Target, pyrophosphatase PpaX: MIKWIVFDVDGTLIETALSNILGLQETMMDLYGQKYSKEELRRLMGIPGDEALRKIGVKDDKIISTWRQWSDNVKKYSNYNYFFDGIKEMLLELEKNYCLGIVTSKTYSQLKEDLQESSLLESFKSFICKEDTEKHKPNPEPLIKFMNNNGINREEIIYIGDALVDYEAACAAGIKFAHCRYSEKTDNINCEIIFSKPIEIVKYFT

Starting design, a 73-residue minibinder: MDPDFAEFLKRLKAFIDHVKANGLESIDPAEFLELREENWFLQEIPSGYNHPEFQKLSDEFAEILFAYLASQQ

A model of the two together, with the target as the first chain:
């Protein structure tokens, strides 16, 4: 019986596609003098990042350095992030009968910035952020640590995310996964439990 | 292979071998922090998390980290 509903943040609670697009746009100009439109780069959202970089001509020996700059530049554009419609209402409804948690690759500082509406932070009972583990998604360590910190058995928890690394981490941890498909950057995942809108999550658990 | 990634693997291996030979007190805290941050970054991208040698070294690094943090208690 599920007692814990645990969320990723990016692409699950907040839309981050535009910040990723702007970060990549700046990166390609800075490193290679290449100007891309937002529309050109939007087509790369939902493709694994290394594949996306190869599609716009980044050579294999430059993938890591380019991705690092891309990741750094994305941080500059966090003000373009926003909650999906219905997230606040969803959390308020779910917390009536479930313990809610977050497992994210963000730092605590980044998480606090994104959830600056303090009432949303109060909905969550426990967090795992970047600082809490040495291995990160798709490694199961963040989910295993979340379970250990809260005394959770594998059959009592479901992880909800949008990215392939979320799915892979949940599978490796031996826990249920549900796929959110309402972000512009949602990965292509073959999954049994799928939500196209936050309200569907409420309906599934109530 | 990305030359910076290859250089990091060599550096990570050298750090691990040094600590195994000389004990936890031989750890330079600044070097340790730098290696930890790079390890975190590489764990989050396909070039890292799909790389068997990196994952093996990262496991050994994590064991050293755990022992080091416990020794600081």
């Amino acid at each position: 019986m599920i007692k814990w509903i645990v969320f990723d943040v990016d692409g699950t609670l907040i839309e981050t596609a535009l910040s990723n697009i702007l970060g990549l746009q700046e990166t390609m100009m800075d490193l290679y003098g290449q100007k891309y439109s937002k529309e050109e780069l939007r087509r790369l959202m939902g493709i694994p990042g290394d594949e996306a970089l190869r599609k716009i001509g980044v050579k294999d020996d430059k993938i890591i350095s380019t991705w690092r700059q891309w990741s750094d530049n994305v941080k500059k554009y966090s003000n373009y992030n926003y909650f999906f419609d219905g997230i606040k209402e969803m959390l308020l409804e779910l917390e009536k009968n479930y313990c809610l948690g977050i497992v994210t690759s963000k730092t605590y500082s980044q998480l606090k910035e994104d959830l600056q509406e303090s009432s949303l932070l109060e909905s969550f009972k426990s967090f795992i952020c970047k600082e809490d583990t040495e291995k990160h998604k798709p490694n199961p360590e963040p989910l295993i640590k979340f379970m250990n910190n809260n005394g959770i058995n594998r059959e009592e928890i479901i992880y909800i995310g949008d990215a392939l690394v979320d799915y892979e981490a949940a599978c490796a941890a031996g826990i249920k996964f549900a796929h959110c498909r309402y972000s512009e950057k949602t990965d292509n995942i073959n999954c049994e439990i799928i939500f196209s809108k936050p309200i569907e999550i409420v309906k599934y658990f109530t | 292979m990305d030359p910076d990634f290859a250089e990091f693997l060599k550096r990570l291996k050298a750090f691990i071998d040094h600590v195994k030979a000389n004990g936890l007190e031989s750890i330079d805290p600044a070097e340790f922090l730098e290696l930890r941050e790079e390890n975190w970054f590489l764990q989050e991208i396909p070039s890292g998390y799909n790389h068997p040698e990196f994952q093996k070294l990262s496991d050994e690094f994590a064991e050293i980290l755990f022992a080091y943090l416990a020794s600081q208690q």

The site has two main patches. In one, target Ile64 and Trp67 offer a nonpolar surface bordered by Asp50, Asp61 and Arg68. In the other, target Lys130 and Glu131 lead into a polar loop carrying Glu134, Lys135, His136 and Pro138. Binder helix 2 spans both patches, flanked by contacts from the other helices.

All structures and outcomes here come from computation, not from experiment. Each design is made from, and compared with, the best one so far, called the working design.

## Design 1: W40S/E44W

Following W40S/E44W, the complex shows impaired predicted binding. Binder Trp40, in helix 2, originally rests against target Lys130, Glu131, Glu134 and His136, while binder Glu44 forms a salt bridge with Lys130. The variant has no reliable pose. Losing either the aromatic surface or the charge could be responsible, and neither substitution is kept.

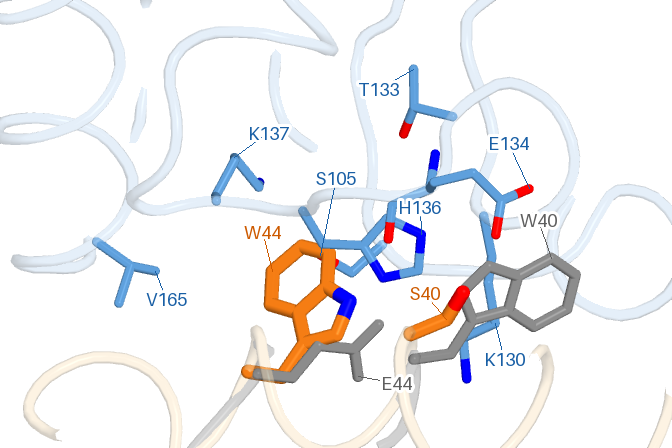
W40S/E44W overlaid on the working design's pose, with old side chains in gray, new ones in orange and target residues, including Lys130, Glu134 and His136, in blue. These views use one predicted model apiece and draw its polar contacts as dashes; the text counts only contacts that most of the models share.

## Design 2: F5R

Relative to the working design, F5R weakens the modelled association. Binder Phe5, in helix 1, normally lies against target Ile64. The arginine cannot be placed with confidence, but a charged group probably suits this nonpolar contact poorly. Phe5 stays.

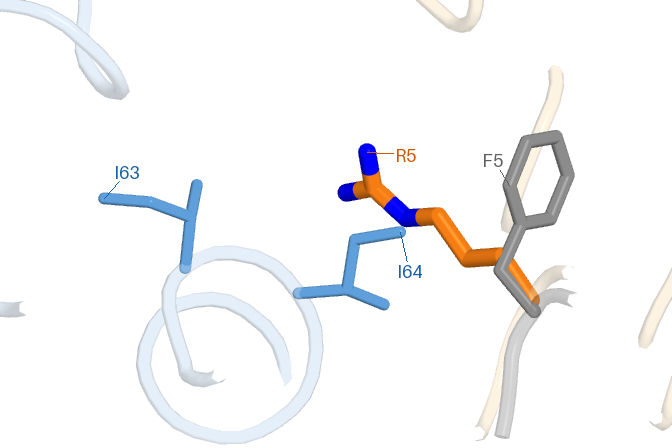
F5R overlaid on the working design's pose, with target Ile63 and Ile64.

## Design 3: E44Q

According to the prediction, E44Q makes the binder worse at holding the target. Binder Glu44 pairs with target Lys130 and hydrogen-bonds to His136. Glutamine has similar size but no charge, which suggests that the salt bridge matters, although the variant's contacts are uncertain. Glu44 is retained.

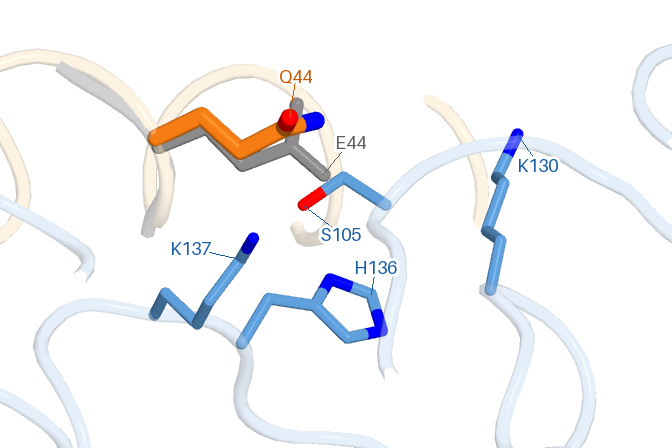
E44Q with target Ser105, Lys130, His136 and Lys137.

## Design 4: R36D

On this prediction, R36D would make binding weaker. Binder Arg36, in helix 2, forms a salt bridge with target Glu134. No dependable pose emerges for the variant, but aspartate would put a negative charge near an acidic partner. The substitution is dropped.

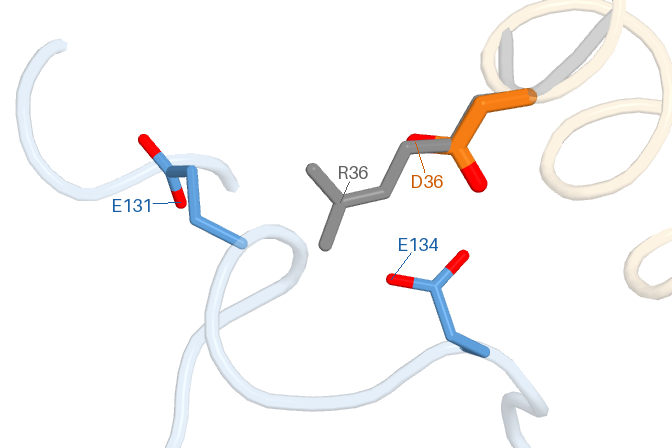
R36D overlaid on the working design's pose, with target Glu131 and Glu134.

## Design 5: F41Q/A62L

F41Q/A62L is predicted to disfavor binding. Binder Phe41, in helix 2, covers target Ile64 and Arg68, whereas binder Ala62, in helix 4, only grazes target Glu134. The new contacts are unresolved. Glutamine may give up nonpolar packing, or leucine may crowd the target loop, and both are set aside.

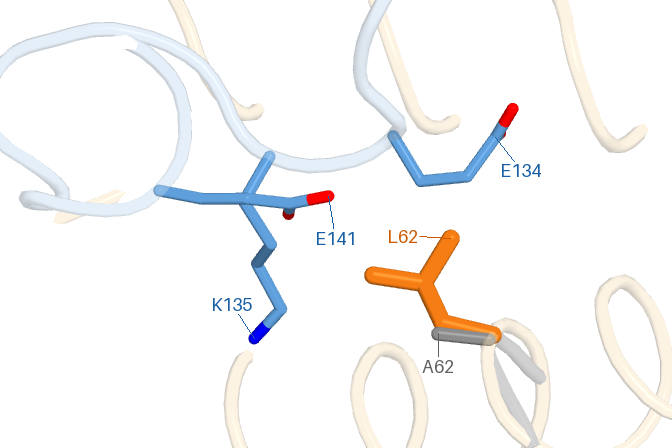
A62L overlaid on the working design's pose, with target Glu134, Lys135 and Glu141.

## Design 6: D2Y/D59Q

If we introduce D2Y/D59Q, we see looser predicted binding. Binder Asp2, in the N-terminal loop, touches target Asp61 and Ile64, and binder Asp59, in helix 4, pairs with target Lys135. Losing that charge pair is a plausible cost, but the variant's placement is uncertain and the bulky tyrosine may also contribute. Both aspartates remain.

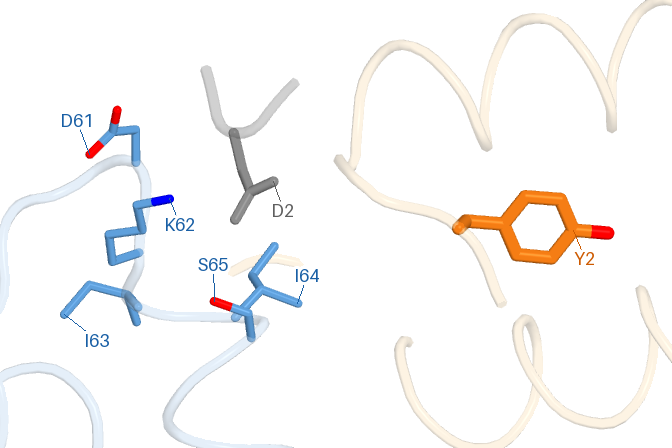
D2Y overlaid on the working design's pose, with target Asp61 through Ser65.

## Design 7: E44N

Following E44N, the modelled complex shows impaired binding. Asparagine is neutral and shorter than glutamate, so it cannot reproduce the salt bridge to target Lys130 and may fall short of His136. No trustworthy pose confirms this, but the result agrees with E44Q. Binder Glu44 stays.

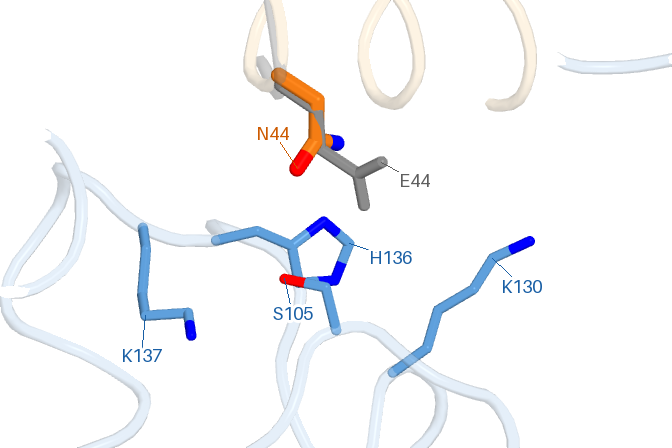
E44N with target Ser105, Lys130, His136 and Lys137.

## Design 8: F5Y

Relative to the working design, F5Y weakens the predicted association. Tyrosine adds only a hydroxyl to the ring that meets target Ile64, yet the binder can no longer be placed reliably. Together with F5R, this suggests that the position tolerates polar groups poorly. Binder Phe5 is kept.

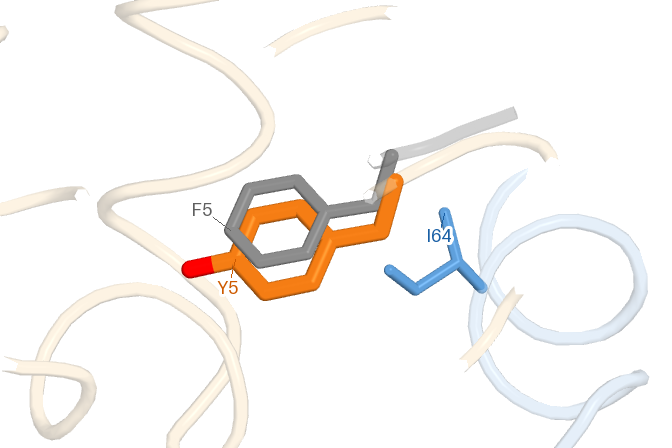
F5Y with target Ile64.

## Design 9: F41W/E44K

According to the prediction, F41W/E44K leaves the binder less able to hold the target. Lysine puts a positive charge where glutamate pairs with target Lys130, and tryptophan enlarges the ring lying on target Ile64 and Arg68. Repulsion would fit the other results at binder position 44, but the pose is uncertain and the two effects cannot be separated. The starting sequence remains the working design.

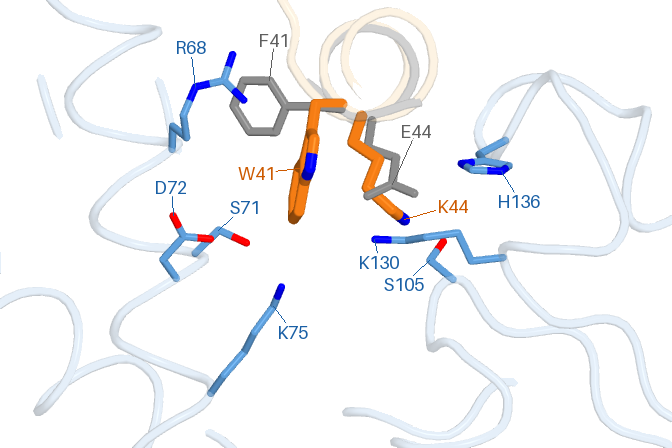
F41W/E44K overlaid on the working design's pose, with target residues including Arg68, Lys130 and His136.

## Design 10: F66R

On this prediction, F66R would make binding much stronger. Binder Phe66, in helix 4, has no consistent target contact, whereas arginine forms a salt bridge with target Glu141. Binder Gln43 also gains hydrogen bonds to the backbone of target Glu134 and His136, and binder Ala62 settles against target Lys135. The new charge pair appears to seat the binder more firmly along the loop. F66R is carried forward.

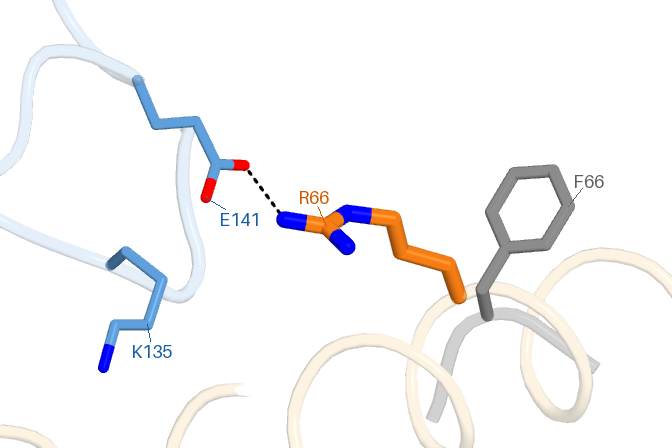
F66R with target Lys135 and Glu141.

## Design 11: R36Q

R36Q strongly disfavors binding in the prediction. Glutamine is polar but cannot maintain the salt bridge to target Glu134, and the variant has no well-defined pose. Since neutral and acidic replacements both do worse, the positive charge itself probably matters. Binder Arg36 is retained.

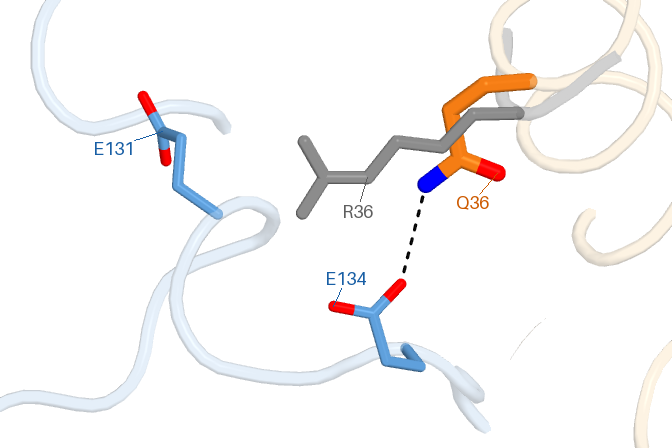
R36Q with target Glu131 and Glu134.

## Design 12: G48V

If we introduce G48V, we see tighter computed binding. Binder Gly48, in helix 3, makes no persistent contact, while valine reaches target Ile64. Binder Ser47 trades its own contact with Ile64 for hydrogen bonds to target Asp50. Binder Glu44 loses its hydrogen bond to target His136, and binder Tyr49 leaves target Val165, but the added packing and new bonds apparently outweigh these losses. G48V joins the working design.

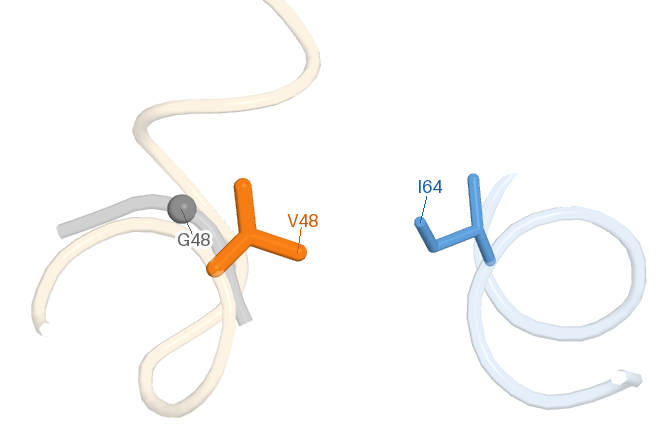
G48V with target Ile64.

## Design 13: D4E/L65A

Following D4E/L65A, the complex shows greatly improved predicted binding. In binder helix 1, Asp4 has no regular partner, but the longer glutamate forms a salt bridge with target Arg68. In helix 4, alanine keeps leucine's contact with target Glu134 using less bulk. Binder Trp40 shifts its hydrogen bond from target Glu134 to the Thr133 backbone, and binder Glu44 now touches and hydrogen-bonds to target Trp67. Neither substitution is tested alone, so the gain belongs to the pair, and both are kept.

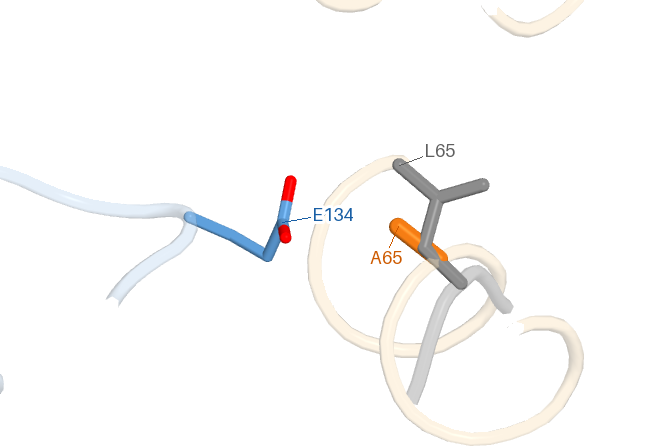
L65A with target Glu134.

## Design 14: Y49L

Relative to the working design, Y49L leaves the predicted association about the same. Tyrosine and leucine at this helix 3 position both rest on target Pro138, suggesting that nonpolar contact suffices without the ring or hydroxyl. The working design keeps Tyr49.

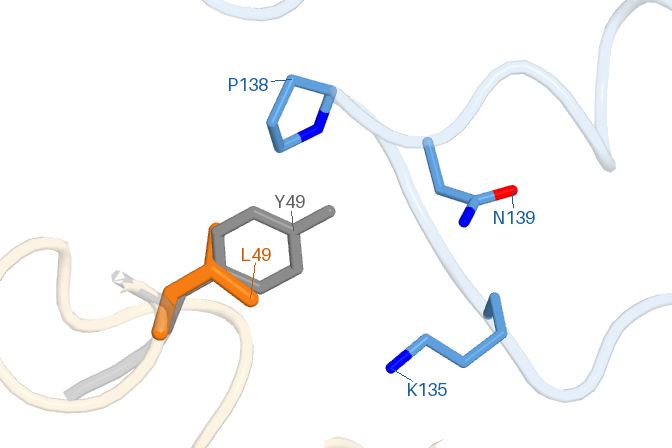
Y49L with target Lys135, Pro138 and Asn139.

## Design 15: Q43F

According to the prediction, Q43F makes the binder far worse at holding the target. Binder Gln43, in helix 2, hydrogen-bonds to the backbone of target Glu134 and His136. Phenylalanine lies against target Lys135 and His136 but cannot supply those bonds. Hydrogen bonds from binder Trp40 to target Thr133 and from binder Ser58 to target Lys135 also disappear. Packing seems a poor replacement for this polar network, and Gln43 stays.

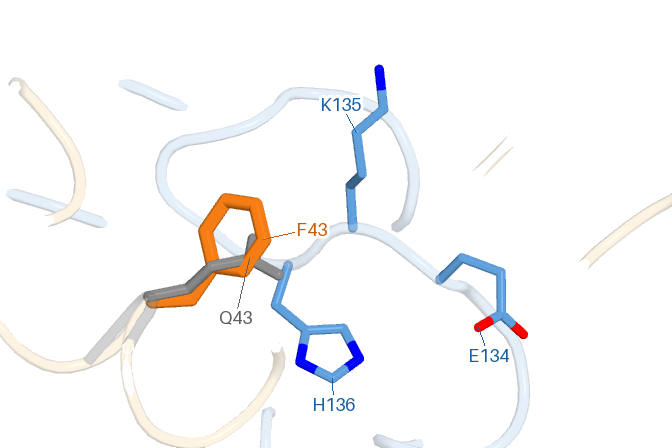
Q43F with target Glu134, Lys135 and His136.

## Overall result

The best design carries D4E/G48V/L65A/F66R and is predicted to bind far better than the start, with a confidently modelled interface.

Its sequence: MDPEFAEFLKRLKAFIDHVKANGLESIDPAEFLELREENWFLQEIPSVYNHPEFQKLSDEFAEIARAYLASQQ

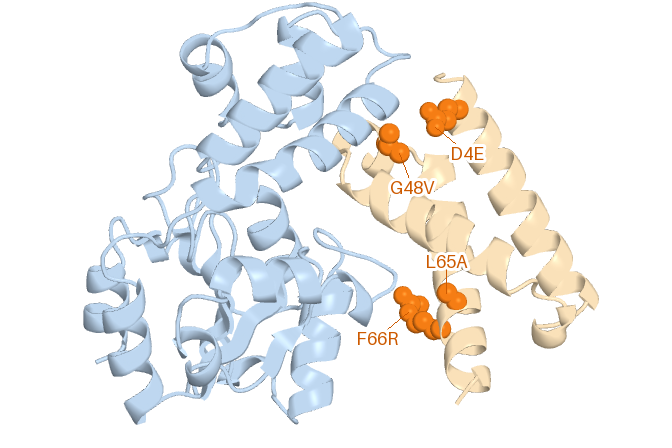
The final complex, with the target in pale blue, the binder in pale orange and side chains that differ from the start as orange spheres.

Around target Ile64 and Trp67, the predictions favor nonpolar cover, supplied by binder Phe5, Phe41, Leu42, Ile45, Pro46 and Val48. Along the target loop, they favor a hydrogen-bonding side chain such as binder Gln43, with the Trp40 ring packed nearby. Alanine suffices at binder positions 62 and 65, and position 49 accepts tyrosine or leucine.

They also favor long side chains of complementary charge: binder Arg36 for target Glu134, Arg66 for Glu141 and Glu44 for Lys130. Binder Glu4 for target Arg68 and Asp59 for Lys135 fit this pattern, although each is tested only in a pair. The predictions argue against neutralizing or reversing the charges at binder positions 36 and 44, adding polarity at position 5, or replacing the amide at position 43 with a nonpolar ring.